# Fitting a nanobody to a DUF1653 protein

The target is a bacterial DUF1653 domain-containing protein, possibly one domain of a longer chain. The site considered here spans strands and loops from both ends of its sequence.

Target sequence: MGEKKLGKYIHYKGNLYEIIAFGKHSENLEDMVIYKALYESEEFGKDMIWIRPEKNFFEMVEINGIKKARFTFLE

Starting nanobody: QVQLVESGGGLVQAGGSLRLSCAASGFTISRSLVYWYRQAPGKEREWVAAIITITDSTRYADSVKGRFTISRDNAKNTVYLQMNSLKPEDTAVYYCNVTLIGDKGPGPEYWGQGTQVTVSA

Here is the predicted structure of the unmutated complex.
């Protein structure tokens, strides 16, 4: 359902992120999304860079019996 | 006090239209992720439509695509679901769900109490 493109995304919990790159895991060749938190957290600070499999980034998840997109394209 | 209230439900004939409202008080809806869900008797709650109120980006379940339109009015702090070409299978309690954009940790989440939509043949 999601669009595969650079830009800002909202996580289903309301936090904002920005996909800054798409890449490959160098050992297993899995497609990966590289994205930056657009919020500050006590544990990870400001502008933390995260990585997760592309399939996982764009999937639907079920939260308390309610189906939501994990990330939704914003702009 | 914080409230999220759905309204606009009722009884309508197949082929008819209704507009549901999801009005927020005690918080602003203009920076949020808003979903409409529905639940028919004996069925699981299912997703219907979503809007991101800062960009007006919208998404729809396949079963309602082309018939339902989600929109917002920031001045009234309200999100709408325009339901056209209604079918008996659209009969359900419709719920509004709002997650505010969070700048430091998860954004607050709110649910309304639901509004009944009944579509007769």
């Amino acid at each position: 359902m999601g669009e595969k493109k650079l830009g800002k995304y909202i996580h289903y919990k309301g936090n904002l992120y920005e996909i800054i790159a798409f890449g490959k895991h160098s050992e297993n060749l899995e497609d990966m999304v590289i994205y930056k938190a657009l919020y500050e957290s006590e544990e990870f600070g400001k502008d933390m860079i995260w990585i997760r499999p592309e399939k996982n980034f764009f999937e639907m998840v079920e939260i308390n019996g309610i189906k939501k997109a994990r990330f939704t394209f914003l702009e | 006090q914080v409230q999220l209230v759905e309204s606009g439900g009722g009884l309508v004939q197949a082929g008819g239209s209704l507009r549901l409202s999801c009005a927020a008080s005690g918080f602003t809806i203009s920076r949020s992720l808003v979903y409409w869900y529905r639940q028919a008797p004996g069925k699981e709650r299912e997703w219907v439509a979503a809007i991101i109120t800062i960009t007006d980006s919208t998404r729809y379940a396949d079963s309602v695509k082309g018939r339902f339109t989600i929109s917002r009015d920031n001045a009234k702090n309200t999100v709408y679901l325009q339901m056209n070409s209604l079918k008996p299978e659209d009969t359900a309690v419709y719920y509004c769900n709002v997650t505010l954009i969070g700048d430091k940790g998860p954004g607050p989440e709110y649910w309304g109490q639901g509004t009944q939509v009944t579509v007769s043949a």

Every structure and binding change here is a computer prediction, not an experimental observation. Residues are numbered sequentially along each chain, without an antibody scheme. All mutations are in the nanobody's binding loops (CDRs), and each trial builds on the running best, initially the starting design, for which no reliable binding pose emerges.

## Trial 1

Thr99 to Glu adds negative charge in CDR3, where no contacts can yet be assigned. Relative to the running best, is the variant predicted to bind more tightly or more loosely?

More loosely. Its pose is also uncertain, so contacts cannot explain why.

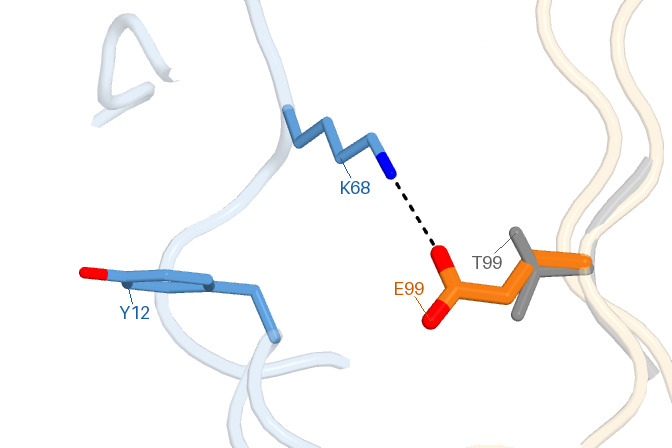
Thr99 to Glu near target Tyr12 and Lys68, with the old binder overlaid on the new pose, the old side chain gray, the new one orange and target residues blue. Only one of the repeated predictions is pictured each time, with dashes for its possible hydrogen bonds; the discussion ignores those that don't recur across predictions.

## Trial 2

Asn97 to Ser, Gly105 to Gln and Gly107 to Leu alter CDR3 residues with no known partners. Would adopting this variant improve predicted binding?

No, it is a setback, and the pose stays unresolved. Replacing glycines may restrict the loop, but no mutation can be singled out.

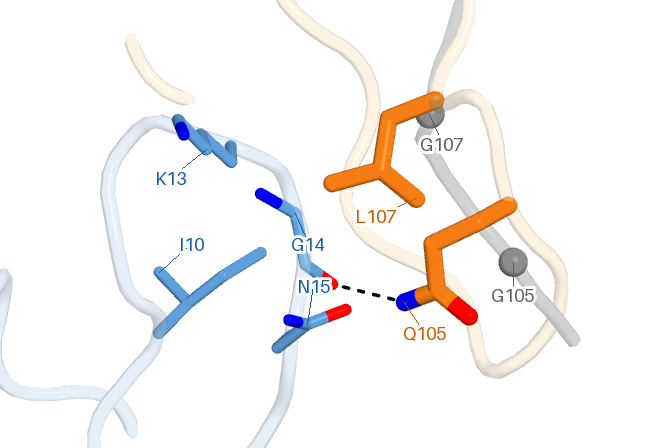
Gly105 to Gln and Gly107 to Leu near target Lys13, Gly14 and Asn15, with the old binder overlaid on the new pose.

## Trial 3

Gly102 to Asn, Asp103 to Ala and Lys104 to Tyr remove charges from the still unplaced CDR3. Does predicted binding go up, go down or stay flat?

Down. No dependable interface appears to suggest a cause.

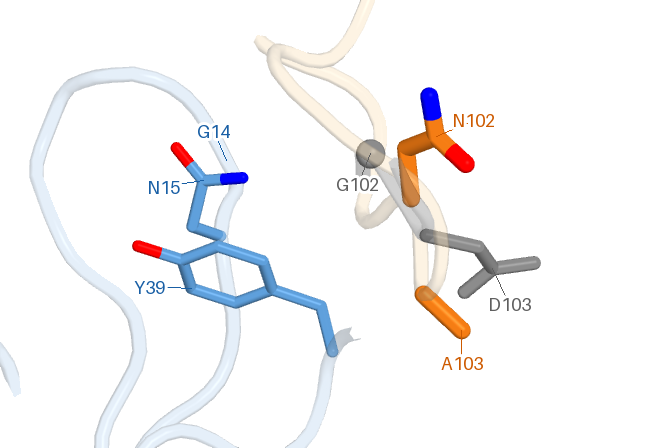
Gly102 to Asn and Asp103 to Ala near target Gly14, Asn15 and Tyr39.

## Trial 4

Ser57 to Trp puts a large aromatic side chain in CDR2, where serine has no established contacts. Is the predicted binding tighter or looser?

Looser. The nanobody still finds no definite position, leaving the loss unexplained.

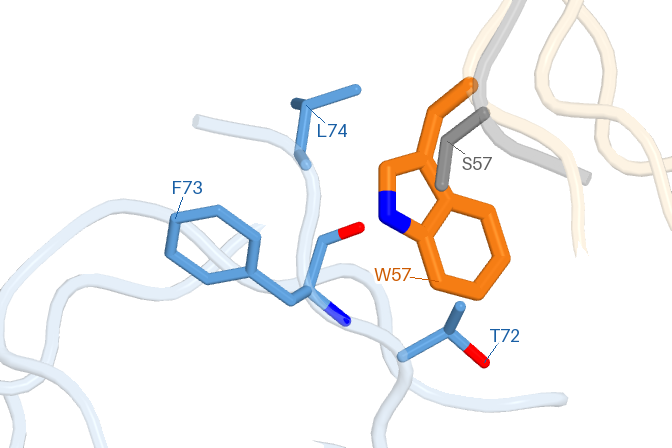
Ser57 to Trp near target Thr72, Phe73 and Leu74.

## Trial 5

Ser57 to Arg gives the same position a long, positively charged side chain. Would this swap improve on the running best in the model?

Yes, greatly, and it becomes the running best. In a now well-defined pose, Arg57 rests against the target's Phe73 and Leu74 and hydrogen-bonds to the Leu74 backbone, despite the like charge of target Lys5 nearby. Since tryptophan did not help, flexible reach with a polar tip probably matters more than bulk.

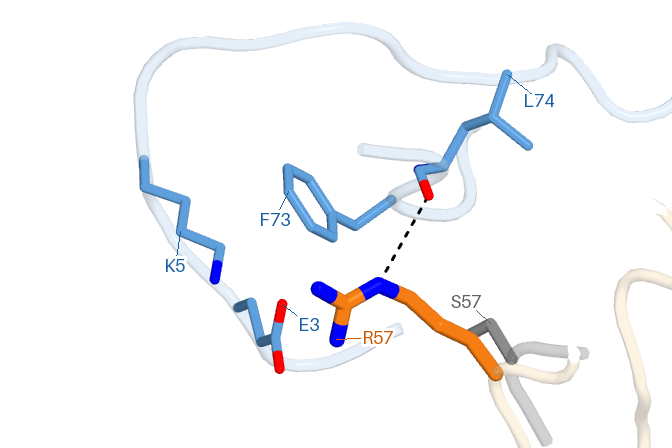
Ser57 to Arg near target Glu3, Lys5, Phe73 and Leu74.

## Trial 6

Arg59 to Thr shortens a CDR2 residue lying against the target's Met1, while Glu109 to Val replaces the CDR3 salt-bridge partner of target Lys68. Up, down or flat: how does predicted binding respond?

Far down, and the pose becomes uncertain. Valine cannot pair with lysine's charge, a plausible cause, though the shorter residue 59 may contribute.

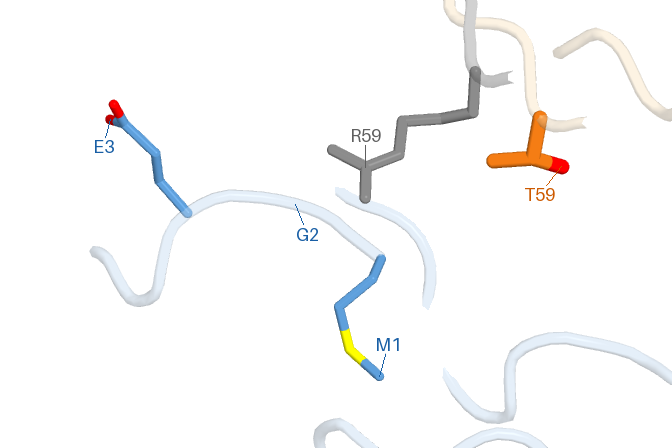
Arg59 to Thr near target Met1, Gly2 and Glu3.

## Trial 7

Ile52 to Val trims a CDR2 side chain that touches the target's Ile10, Thr72 and Leu74. Is the variant a tighter or a looser binder in the prediction?

Tighter, and it is carried forward. Val52 keeps contact with Leu74, and the nanobody's Leu33 now meets target Thr72, although Arg57 loses its hydrogen bond to Leu74. The smaller side chain may let neighboring residues settle closer.

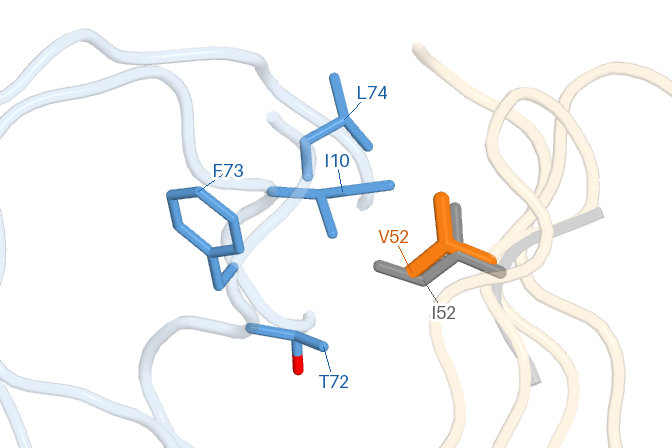
Ile52 to Val near target Ile10, Thr72, Phe73 and Leu74.

## Trial 8

Tyr35 to Leu in CDR1 accompanies Ile101 to Leu and Gly107 to Tyr in CDR3. Tyr35 lies along the target's Lys68 and hydrogen-bonds to its Ala69 backbone, Ile101 sits against target Ile10 and Leu16, and Gly107 pairs backbone to backbone with target Lys13. Would this variant be a predicted improvement?

No, it is a major setback, with no reliable pose. Leucine lacks the hydroxyl of Tyr35, and tyrosine at 107 may crowd the backbone pairing, but the effects cannot be separated.

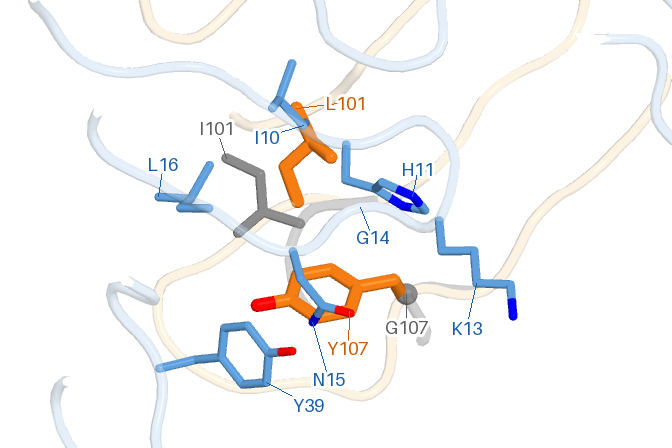
Gly107 to Tyr and Ile101 to Leu, overlaid on the earlier pose near target Ile10, Lys13 and Leu16.

## Trial 9

Ile54 to Pro changes a CDR2 residue with no lasting target contact, and Leu100 to Val shortens a CDR3 residue that grazes the target's Lys13 and Gly14. Is predicted binding up, down or flat?

Up, and both mutations stay. Pro54 only brushes target Leu74, and Val100 target Gly14. The nanobody's Pro106 gains contact with target Asn15, while Gly102 loses its hydrogen bond there, and Val52 and Thr55 lose their packing against target Leu74 and Glu75, respectively. These contacts do not explain the gain, which might reflect loop shape.

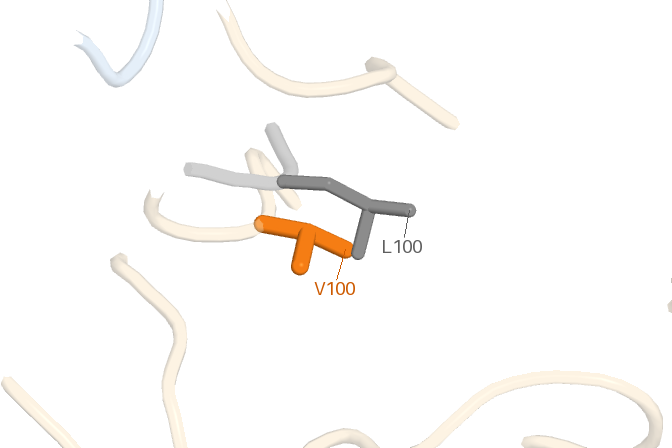
Leu100 to Val, with no target residue close enough to draw.

## Trial 10

Leu33 to Tyr, Gly102 to Leu and Glu109 to Tyr all add bulk. Leu33 in CDR1 touches the target's Thr72, while in CDR3 Gly102 pairs with the target's Gly14 backbone and Glu109 forms the salt bridge to its Lys68. Is the modelled binding tighter or looser?

Much looser, and the pose is lost. Crowding or the missing charge could be responsible. As in trial 6, Glu109 is replaced alongside other changes, so its role remains an inference.

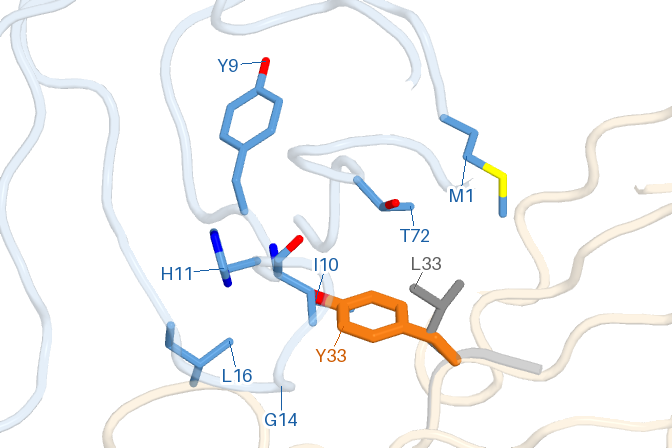
Leu33 to Tyr, overlaid on the earlier pose near target Ile10, His11 and Thr72.

## Trial 11

Ala50 to Pro in CDR2 joins Gly102 to Ser and Gly105 to Glu in CDR3. Ala50 touches the target's Met1, Gly102 pairs with its Gly14, and Gly105 skims its Gly14, Asn15 and Tyr39. Would switching to this variant improve predicted binding?

Yes, and it becomes the running best. Pro50 and Ser102 keep the old contacts, the backbones of Ser102 and Lys104 hydrogen-bond to target Asn15, and Glu105 lies against Asn15 and Tyr39, hydrogen-bonding to the latter. This polar network probably outweighs the packing lost by Thr99 on target Lys13 and Pro106 on Asn15, though no mutation earns the credit alone.

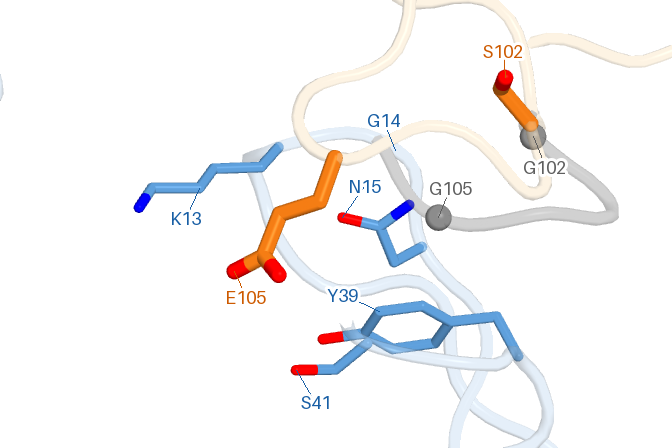
Gly105 to Glu and Gly102 to Ser near target Gly14, Asn15 and Tyr39.

## Trial 12

Asp103 to Arg reverses the charge of a CDR3 residue in light contact with the target's Asn15, Leu38, Tyr39 and Glu40. Does predicted binding go up, go down or stay flat?

It stays about flat, and Asp103 remains. Arginine only skims Asn15, Tyr39 and Glu40 and forms no salt bridge, suggesting that charge matters little here.

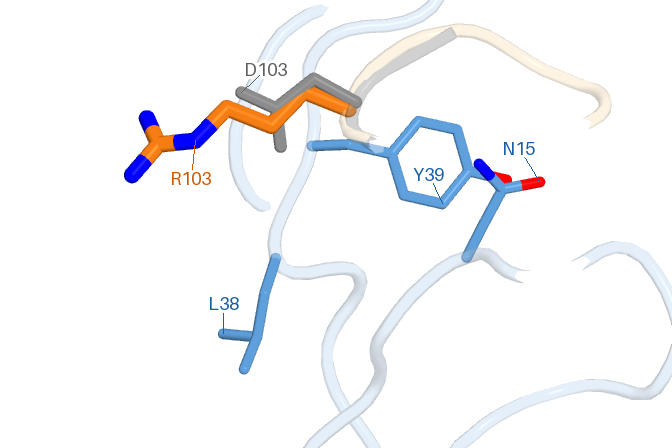
Asp103 to Arg near target Asn15, Leu38 and Tyr39.

## Trial 13

Thr99 to Val exchanges a hydroxyl for a methyl in CDR3, where threonine grazes the target's Tyr12, Lys13, Gly14 and Lys68. Is the predicted binding tighter or looser?

Neither, so Thr99 stays. Val99 nestles against Lys13, but the nanobody's Asn97 loses its hydrogen bond to Lys68, and the changes may cancel.

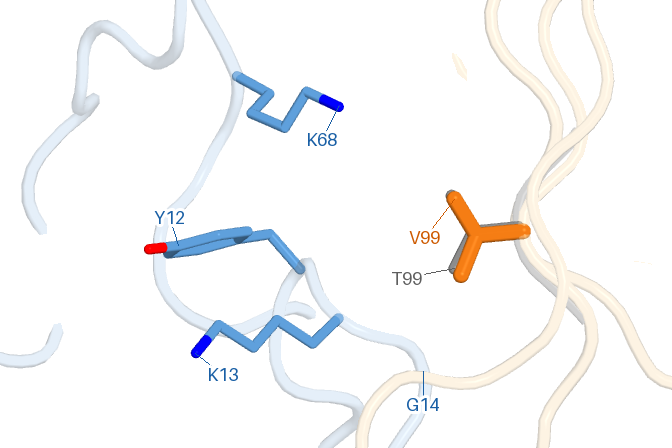
Thr99 to Val near target Tyr12, Lys13, Gly14 and Lys68.

## Trial 14

Leu33 to Phe enlarges the CDR1 contact with the target's Thr72, and Thr55 to Met replaces a CDR2 residue that touches target Leu74 and hydrogen-bonds to its backbone. Would the model favor this variant over the running best?

No, it fares far worse and has no clear pose. Methionine lacks threonine's hydroxyl, and a ring at 33 may not fit. Trial 10 is consistent with such crowding, but neither trial isolates it.

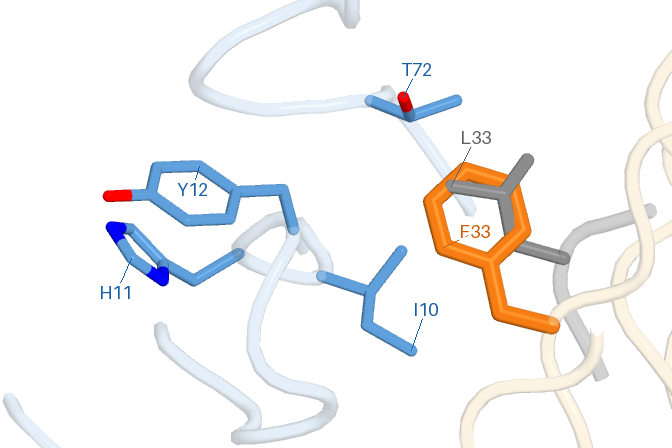
Leu33 to Phe near target Ile10, His11, Tyr12 and Thr72.

## Trial 15

Lys104 to Thr shortens a CDR3 residue whose backbone hydrogen-bonds to the target's Asn15. Up, down or flat: what happens to predicted binding?

Roughly flat, and Lys104 is kept. The bond survives, presumably because it needs only the backbone, and the nanobody's Asp103 settles against target Tyr39 without evident benefit.

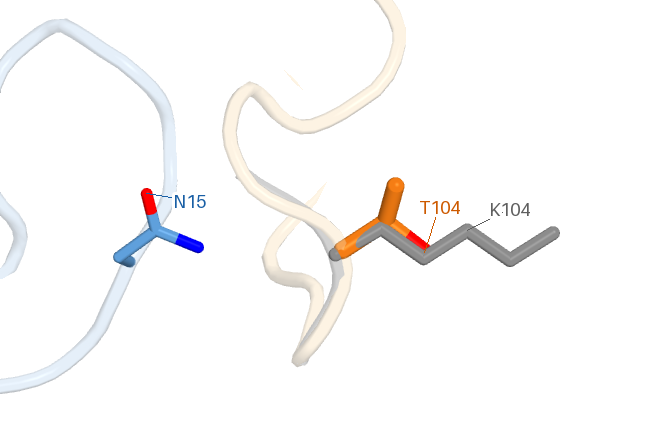
Lys104 to Thr near target Asn15.

## Trial 16

Arg59 to Phe places an aromatic ring where CDR2 meets the target's Met1. Is this variant expected to bind more tightly or more loosely?

Neither, and Arg59 stays. Phe59 covers target Met1 and Gly2, and the nanobody's Trp47 also reaches Met1. This position seems to supply packing that needs no positive charge.

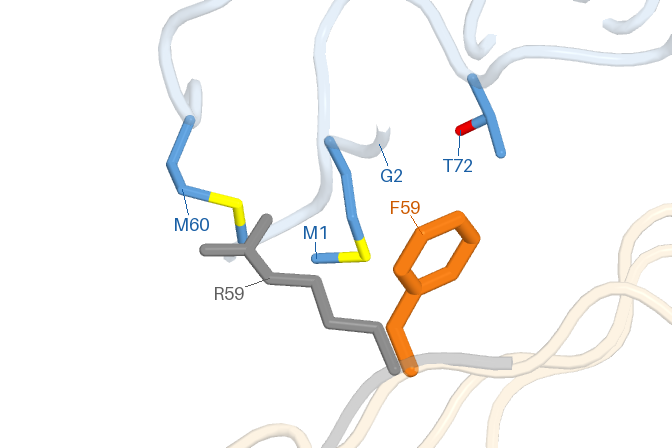
Arg59 to Phe near target Met1, Gly2, Met60 and Thr72.

## Trial 17

Leu33 to Val shrinks the CDR1 residue touching the target's Thr72, and Pro50 to Ala restores the original CDR2 residue beside target Met1. Would this swap improve predicted binding?

No, it is a setback. Val33 touches target Ile10 instead, and Ala50 hardly reaches Met1. The nanobody's Val52 loses contact with Ile10, and Thr55 loses its hydrogen bond to target Leu74. Looser packing probably outweighs a new hydrogen bond from Thr99 to target Lys68, though either mutation could be the cause.

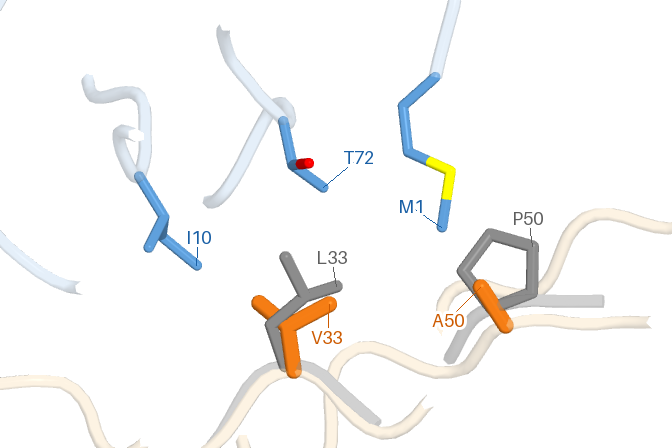
Leu33 to Val and Pro50 to Ala near target Met1, Ile10 and Thr72.

## What this target wants

The best design overall comes from trial 11 and is predicted to bind far better than the start, with a well-defined interface. It carries Ala50 to Pro, Ile52 to Val, Ile54 to Pro, Ser57 to Arg, Leu100 to Val, Gly102 to Ser and Gly105 to Glu.

Final nanobody: QVQLVESGGGLVQAGGSLRLSCAASGFTISRSLVYWYRQAPGKEREWVAPIVTPTDRTRYADSVKGRFTISRDNAKNTVYLQMNSLKPEDTAVYYCNVTVISDKEPGPEYWGQGTQVTVSA

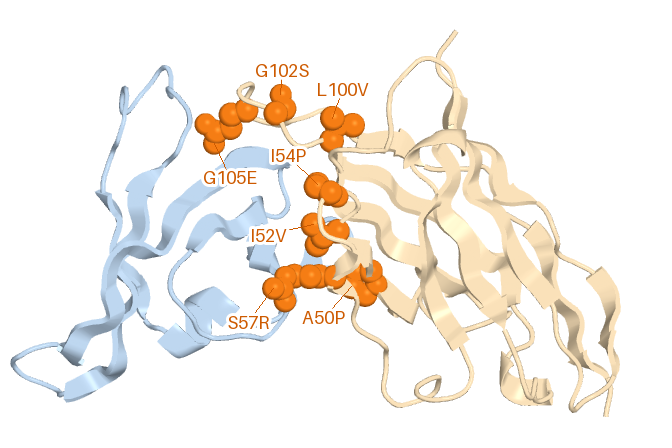
The final complex, with the target pale blue, the binder pale orange and side chains that differ from the start as orange spheres.

The predictions most clearly favor arginine at nanobody position 57, which in the final design lies against the target's Phe73 and forms a salt bridge with its Glu3. Nearby, they favor modest nonpolar side chains: Leu33 on target Thr72, Pro50 on Met1, Val52 on Met1 and Ile10, and Pro54 on Leu74, whose backbone also bonds to the nanobody's Thr55.

The target's Lys68 appears to want polar partners. The nanobody's Glu109 supplies a salt bridge and Asn97 a hydrogen bond, while Tyr35 lies alongside. Framework residues Tyr37, Arg45 and Trp111 cover target Ile66, and Trp47 meets target Met60, though none was varied.

In CDR3, the predictions favor small residues at 102 and 107 for backbone pairing with target Gly14 and Lys13, hydrophobic Ile101 against target Ile10 and Leu16, and polar Glu105 beside target Tyr39. Positions 59, 99, 103 and 104 each tolerate an alternative without gain.

The predictions argue against tryptophan at 57 and, tested only in the starting design, glutamate at 99. Less certainly, because these mutations came in groups, they discourage aromatic rings at 33, bulky residues at 102 and 107, and giving up the hydroxyls at 35 and 55 or the negative charge at 109.